The target is a PqqD family protein from Bacillota.

Target sequence: MKLKNEFITYNTDDRQIMVATDTKLFSGLVKSNETAAFIIDCLKEETDEDSIIEKMLQEYDAPREVIAKDVHLVIEKLKGINAIDA

Starting nanobody, numbered sequentially along its chain: QVQLQESGGGLVQPGGSLRLSCAASGSTSSITSMGWYRQPPGKQREWVATIYFYFLEMYADSVKGRFAISRDNAKNTVYLQMNDLKPEDTAVYYCNAYDDDGYSWGQGTQVTVSS

Predicted structure:
Amino acid sequence: MKLKNEFITYNTDDRQIMVATDTKLFSGLVKSNETAAFIIDCLKEETDEDSIIEKMLQEYDAPREVIAKDVHLVIEKLKGINAIDA
Amino acid sequence: QVQLQESGGGLVQPGGSLRLSCAASGSTSSITSMGWYRQPPGKQREWVATIYFYFLEMYADSVKGRFAISRDNAKNTVYLQMNDLKPEDTAVYYCNAYDDDGYSWGQGTQVTVSS
Repeated sequence: MKLKNEFITYNTDDRQIMVATDTKLFSGLVKSNETAAFIIDCLKEETDEDSIIEKMLQEYDAPREVIAKDVHLVIEKLKGINAIDA
Repeated sequence: QVQLQESGGGLVQPGGSLRLSCAASGSTSSITSMGWYRQPPGKQREWVATIYFYFLEMYADSVKGRFAISRDNAKNTVYLQMNDLKPEDTAVYYCNAYDDDGYSWGQGTQVTVSS
């Protein structure tokens, strides 16, 4: 899975902003905190949930099951706005 | 079961501001997101904004830059700060919450933007 090329991101001091260049895919704006931004950045190249989870385990001191649930939820929401090439 | 209670609606002039609140009660520990939808007079309900707990916020294009969704974890309450209100924002605003059992909905609060 990979983030669609039409979805572009811009970082501010405390948030990542994401928009779609094709409003047929998504007509809105996404503001992400540090955790969601990490997951979205992983999706800029071809990847899967397990690979993202392993990368997050290296960066965050949290139980695997918490990280796995967070990764799954973020990916499911991104799929819901047509942001993911499966 | 989750119960949602919206508040903060009312009559406001164009360019004005309102802050909507949505308080969640009941079995709230599995909620992962809360959001706002609105139903303009004679139109279908449309998405406004969603907050996914601890991760991200999403906004419809029609409200981006004017509305802000936020959460108070200690009170299980989500807010919608509405600035620069326009007559087109007139609607019944509904809160929802998503958990393991699916979506729960509030009863709605009326927002009227009129001179």

All structures here, and every gain, loss or tie, are computed rather than measured.

## Trial 1: L56T

By the model's reckoning, the L56T variant is a weaker binder than the starting nanobody, which remains the working design. Leu56, in the binder's CDR2, rests against target Val30, Ser32 and Ala36. The variant cannot be placed reliably, perhaps because the shorter, more polar threonine covers this largely nonpolar patch poorly.

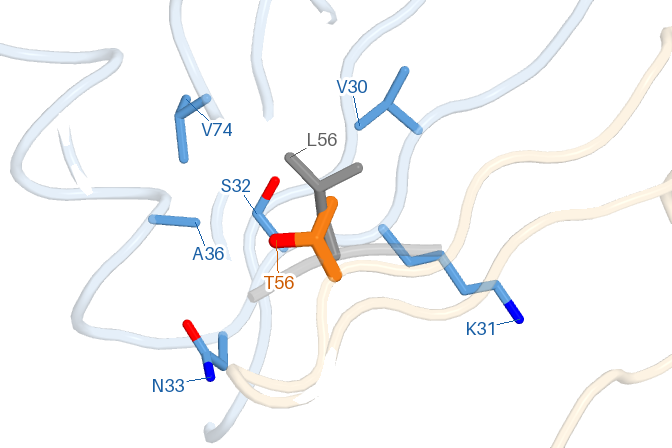
L56T near target Val30, Ser32 and Ala36, with the old side chain gray, the new one orange and target residues blue. Only one of the repeated predictions is pictured each time, with dashes for its possible hydrogen bonds; the description keeps to bonds found in a majority of the models.

## Trial 2: F55V

The F55V mutant should bind the target more avidly and becomes the working design. In CDR2, Phe55 lies against the target's helical residues Thr35, Asp70 and Val74. Valine touches Leu73 instead and keeps the backbone hydrogen bond to Asn33. The aromatic ring may fit awkwardly between these helices.

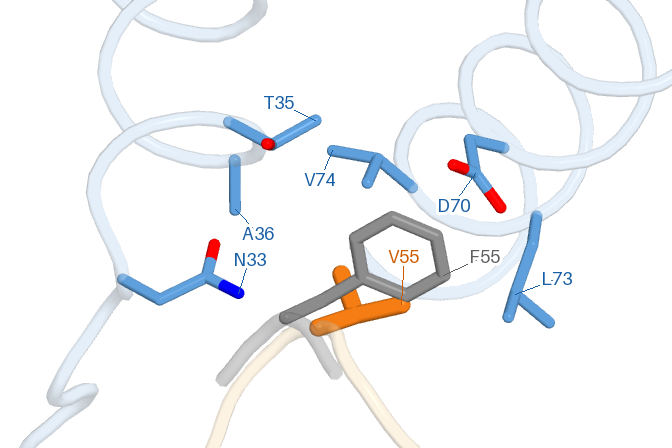
F55V among target Asn33, Thr35, Asp70, Leu73 and Val74.

## Trial 3: V55L

With V55L, the predicted association improves, and the mutation is kept. Leucine retains valine's contacts and also reaches target Thr35, Ala36, Asp70 and Val74, although binder Leu56 loses touch with target Val30. Leucine probably fills the site more fully without the bulk of a ring.

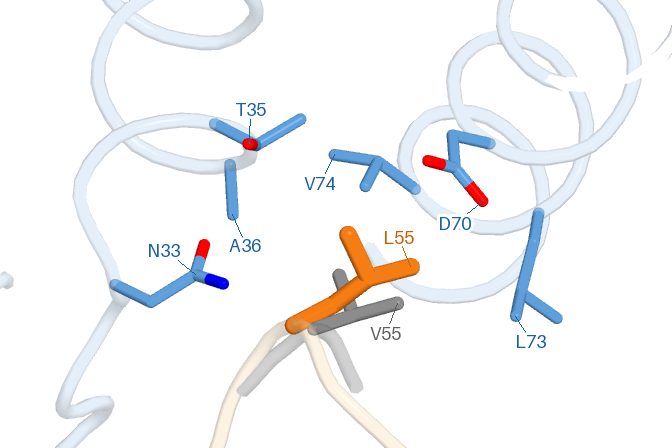
V55L among target Thr35, Ala36, Asp70, Leu73 and Val74.

## Trial 4: L56E/Y98S

The L56E/Y98S variant is modelled as a much weaker binder and is dropped. Leu56 contacts target Ser32 and Val74, whereas Tyr98, in CDR3, has no consistent partner on the target. No dependable complex emerges. Burying glutamate's charge could be costly, but the effects of the two mutations cannot be separated.

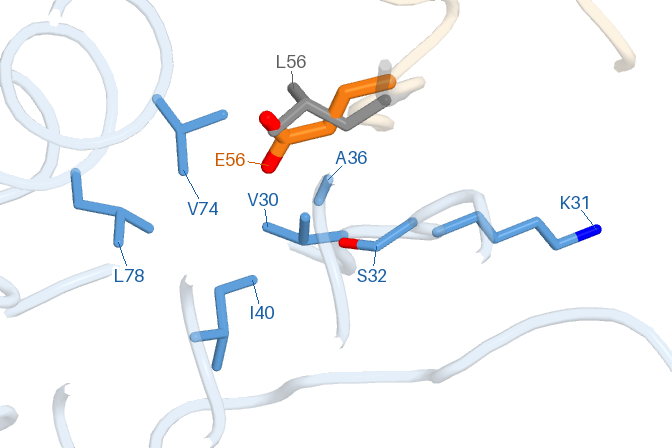
L56E, overlaid on the earlier design's pose, near target Val30, Ser32, Ala36 and Val74.

## Trial 5: Y52D/L55F

The Y52D/L55F mutant should bind less avidly than the working design and is set aside. At CDR2 position 52, aspartate touches target Lys77 as tyrosine does, with no salt bridge. Phe55 lacks leucine's contact with target Leu73, and binder Met58 loses target Ile81. Phenylalanine's earlier showing makes it a suspect, though either mutation could be responsible.

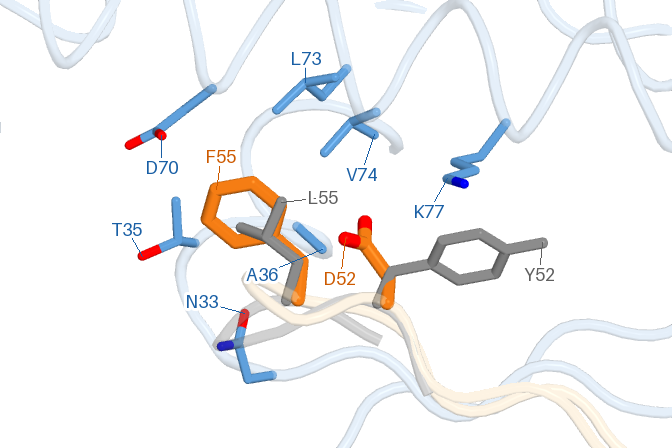
Y52D/L55F near target Thr35, Asp70, Leu73, Val74 and Lys77.

## Trial 6: Y54D/M58L

With Y54D/M58L, the computed association improves greatly, and both CDR2 mutations are carried forward. Asp54, like tyrosine, hydrogen-bonds to target Asn33 through the backbone. Leu58 keeps methionine's contacts with target Val30 and Ile81 and adds Phe26 and Lys77, while binder Asp61 loses its backbone-to-backbone bond with target Ser27. Branched leucine may fit this hydrophobic surface more snugly, but neither mutation is tested alone.

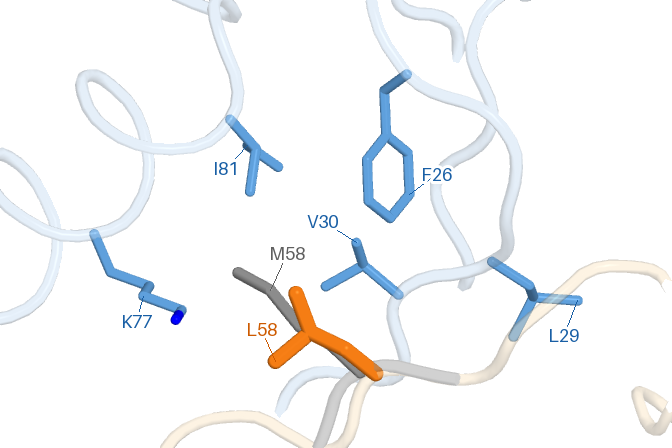
M58L among target Phe26, Val30, Lys77 and Ile81.

## Trial 7: Y59R

The model rates Y59R a far weaker binder, so the working design stands. Tyr59, in CDR2, pairs its backbone with target Leu29 and lies against Lys31. The variant has no well-defined binding mode. Losing the ring probably matters, and arginine's positive charge may also repel the lysine.

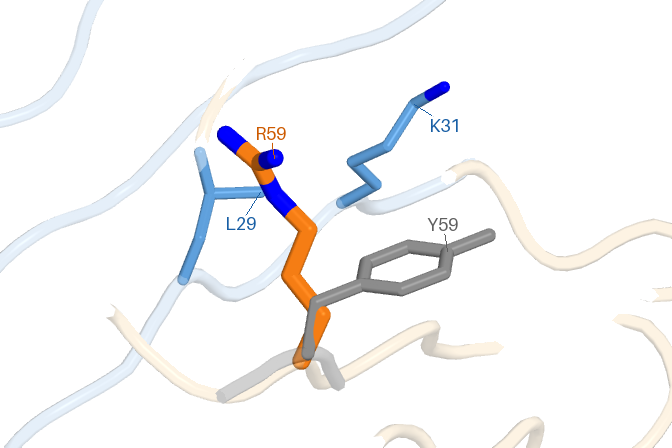
Y59R beside target Leu29 and Lys31.

## Trial 8: L55N

The L55N mutant should bind much less avidly and is discarded. In the working design, Leu55 sits against target Thr35, Leu73 and Val74. Asparagine is similar in size, yet its placement is uncertain, suggesting that a polar amide is a poor match for these mostly nonpolar neighbors.

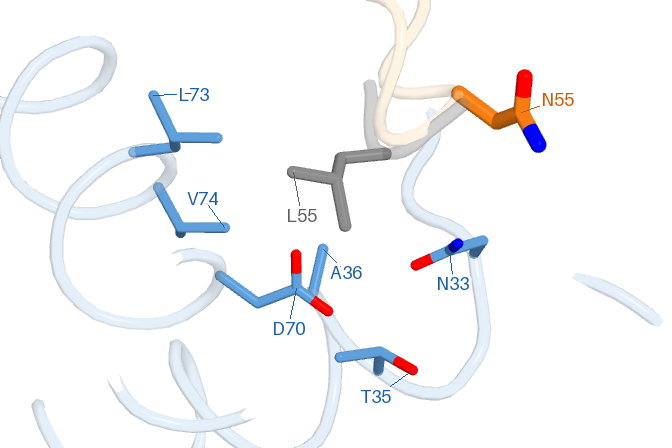
L55N, overlaid on the earlier design's pose, near target Thr35, Leu73 and Val74.

## Trial 9: L55H

With L55H, the modelled association deteriorates sharply, and leucine stays. Histidine keeps the backbone bond to target Asn33 and touches Asn33, Thr35, Asp70 and Val74, but misses Leu73. Contact alone is evidently insufficient: the polar ring may pay a cost for leaving water that leucine avoids.

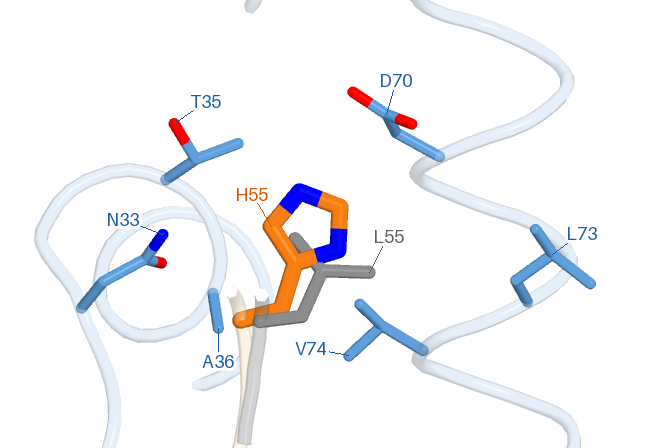
L55H among target Asn33, Thr35, Asp70, Leu73 and Val74.

## Trial 10: L55G

By the model's estimate, L55G is a far weaker binder and is not adopted. No reliable complex is obtained. Glycine leaves no side chain to meet target Thr35, Leu73 and Val74, and may also loosen the backbone that bonds to Asn33.

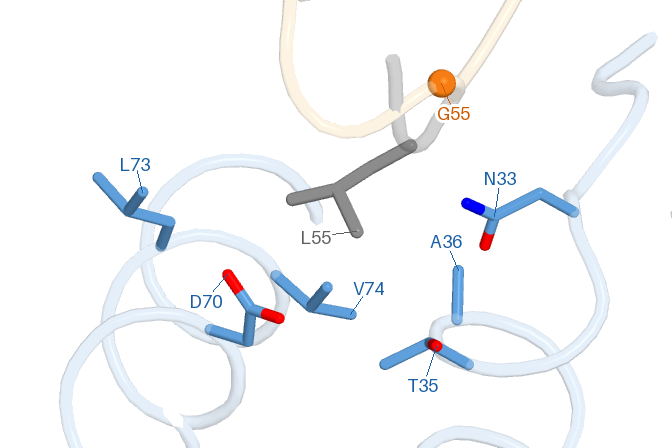
L55G, overlaid on the earlier design's pose, near target Asn33, Thr35, Leu73 and Val74.

## Trial 11: F53I

The F53I mutant should bind less avidly, so the working design keeps Phe53. Both side chains at this CDR2 position touch target Leu73, and the contacts do not explain the decline.

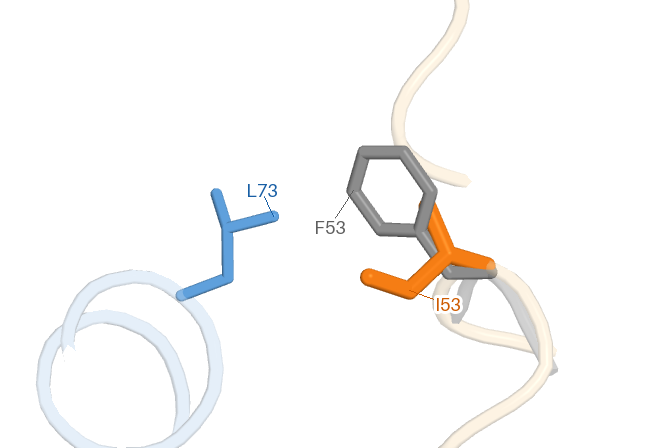
F53I beside target Leu73.

## Trial 12: Y52H

With Y52H, the predicted association roughly holds, and the working design is unchanged. Tyr52 now touches target Leu73 and Lys77 and hydrogen-bonds to the Leu73 backbone. Histidine retains only the Lys77 contact, while binder Leu58 loses its own contact with that lysine. Tyrosine's hydrogen bond thus appears dispensable.

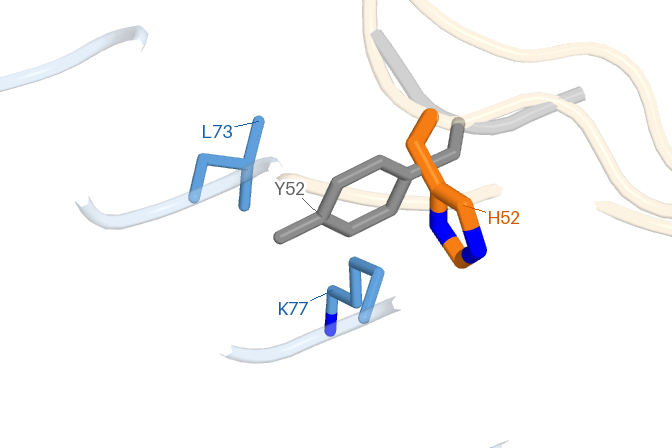
Y52H near target Leu73 and Lys77.

## Trial 13: Y52L

The Y52L variant is computed to be a stronger binder and becomes the working design. Leucine gives up the hydrogen bond and target Lys77 to rest on Leu73 and Val74, which plausibly suit an aliphatic side chain. Binder Thr32 now touches target Leu73, and binder Asp61 regains its backbone pairing with target Ser27. Binder Phe53 and Leu56 lose contact with target Leu73 and Lys77, respectively.

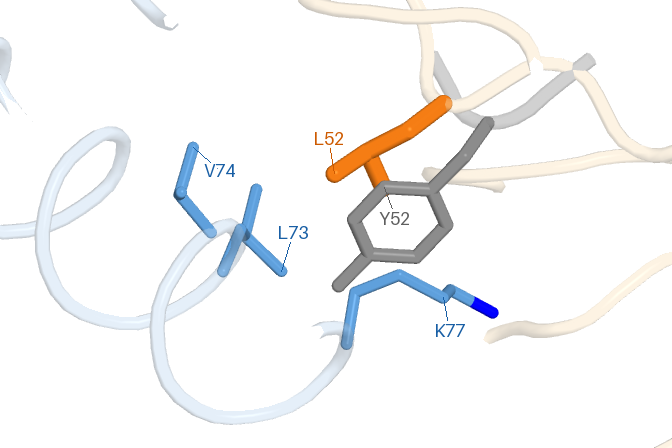
Y52L near target Leu73, Val74 and Lys77.

## Trial 14: Y59P

The Y59P mutant should bind far less avidly and is rejected. The model finds no convincing placement for it. Proline removes the ring that lies against target Lys31 and, lacking an amide hydrogen, probably disrupts backbone pairing with Leu29.

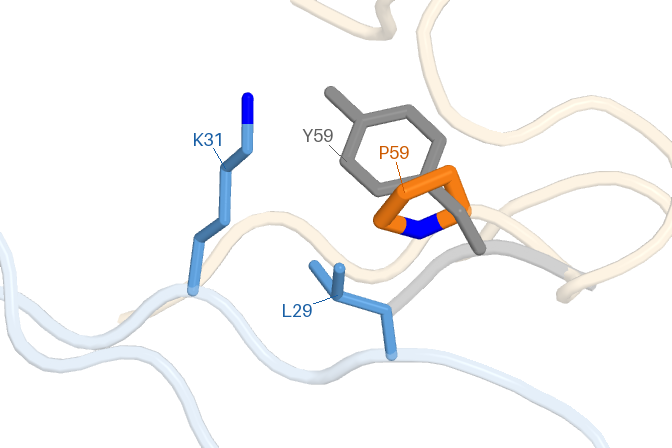
Y59P, overlaid on the earlier design's pose, beside target Leu29 and Lys31.

## Trial 15: T32E

With T32E, the modelled association stays about level, and threonine is retained. Either residue at this CDR1 position touches target Leu73, and glutamate forms no salt bridge. Binder Phe53 regains target Leu73, binder Leu52 loses target Val74, and binder Leu56 trades target Val30 for Lys77. These shifts may offset one another.

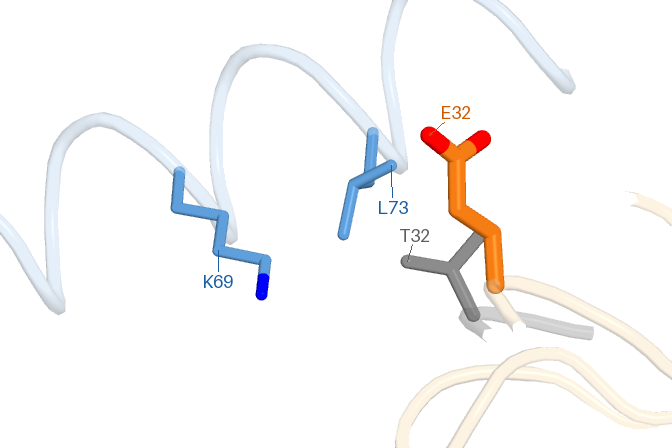
T32E near target Lys69 and Leu73.

## Trial 16: Y59N

The model judges Y59N a much weaker binder, and Tyr59 is kept. Asparagine preserves the backbone bond to target Leu29 but loses Lys31. New contacts from binder Leu56 to target Val74 and from binder Asp61 to target Gly28 do not compensate. Together with arginine and proline, this suggests that the tyrosine side chain itself matters.

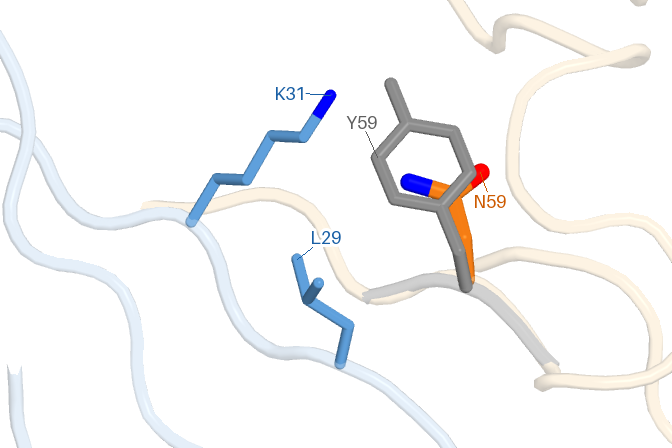
Y59N beside target Leu29 and Lys31.

## Final design

The best design carries Y52L/Y54D/F55L/M58L. It is predicted to bind far better than the starting nanobody, and its interface is modelled with confidence.

Final sequence: QVQLQESGGGLVQPGGSLRLSCAASGSTSSITSMGWYRQPPGKQREWVATILFDLLELYADSVKGRFAISRDNAKNTVYLQMNDLKPEDTAVYYCNAYDDDGYSWGQGTQVTVSS

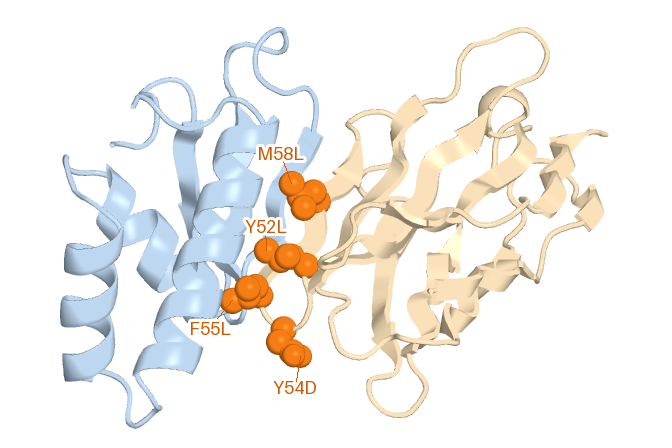
The whole final complex, with the target pale blue, the binder pale orange and the side chains that differ from the start as orange spheres.

## What the target wants

The predictions favor a CDR2 that pairs with the target's backbone, through binder positions 55, 57 and 59 to target Asn33, Lys31 and Leu29. Binder Glu57 adds a salt bridge to target Arg15. Framework residues Trp47, Asp61 and Lys64 meet target Phe26, Ser27 and Leu29, respectively, though these and Glu57 are never varied.

The favored side chains are largely aliphatic: binder Leu52 on target Leu73 and Val74, Leu55 between the helices bearing Thr35 and Val74, and Leu56 on Val30, Ser32 and Ala36. Binder Leu58, against target Val30, Lys77 and Ile81, is supported only jointly with Asp54. Aromatic residues are preferred at binder positions 53 (phenylalanine over isoleucine) and 59 (tyrosine, against target Lys31), while position 32 accepts threonine or glutamate.

The predictions argue against polar residues, glycine or phenylalanine at binder position 55, against threonine and probably glutamate at 56, and against replacing Tyr59 with arginine, proline or asparagine.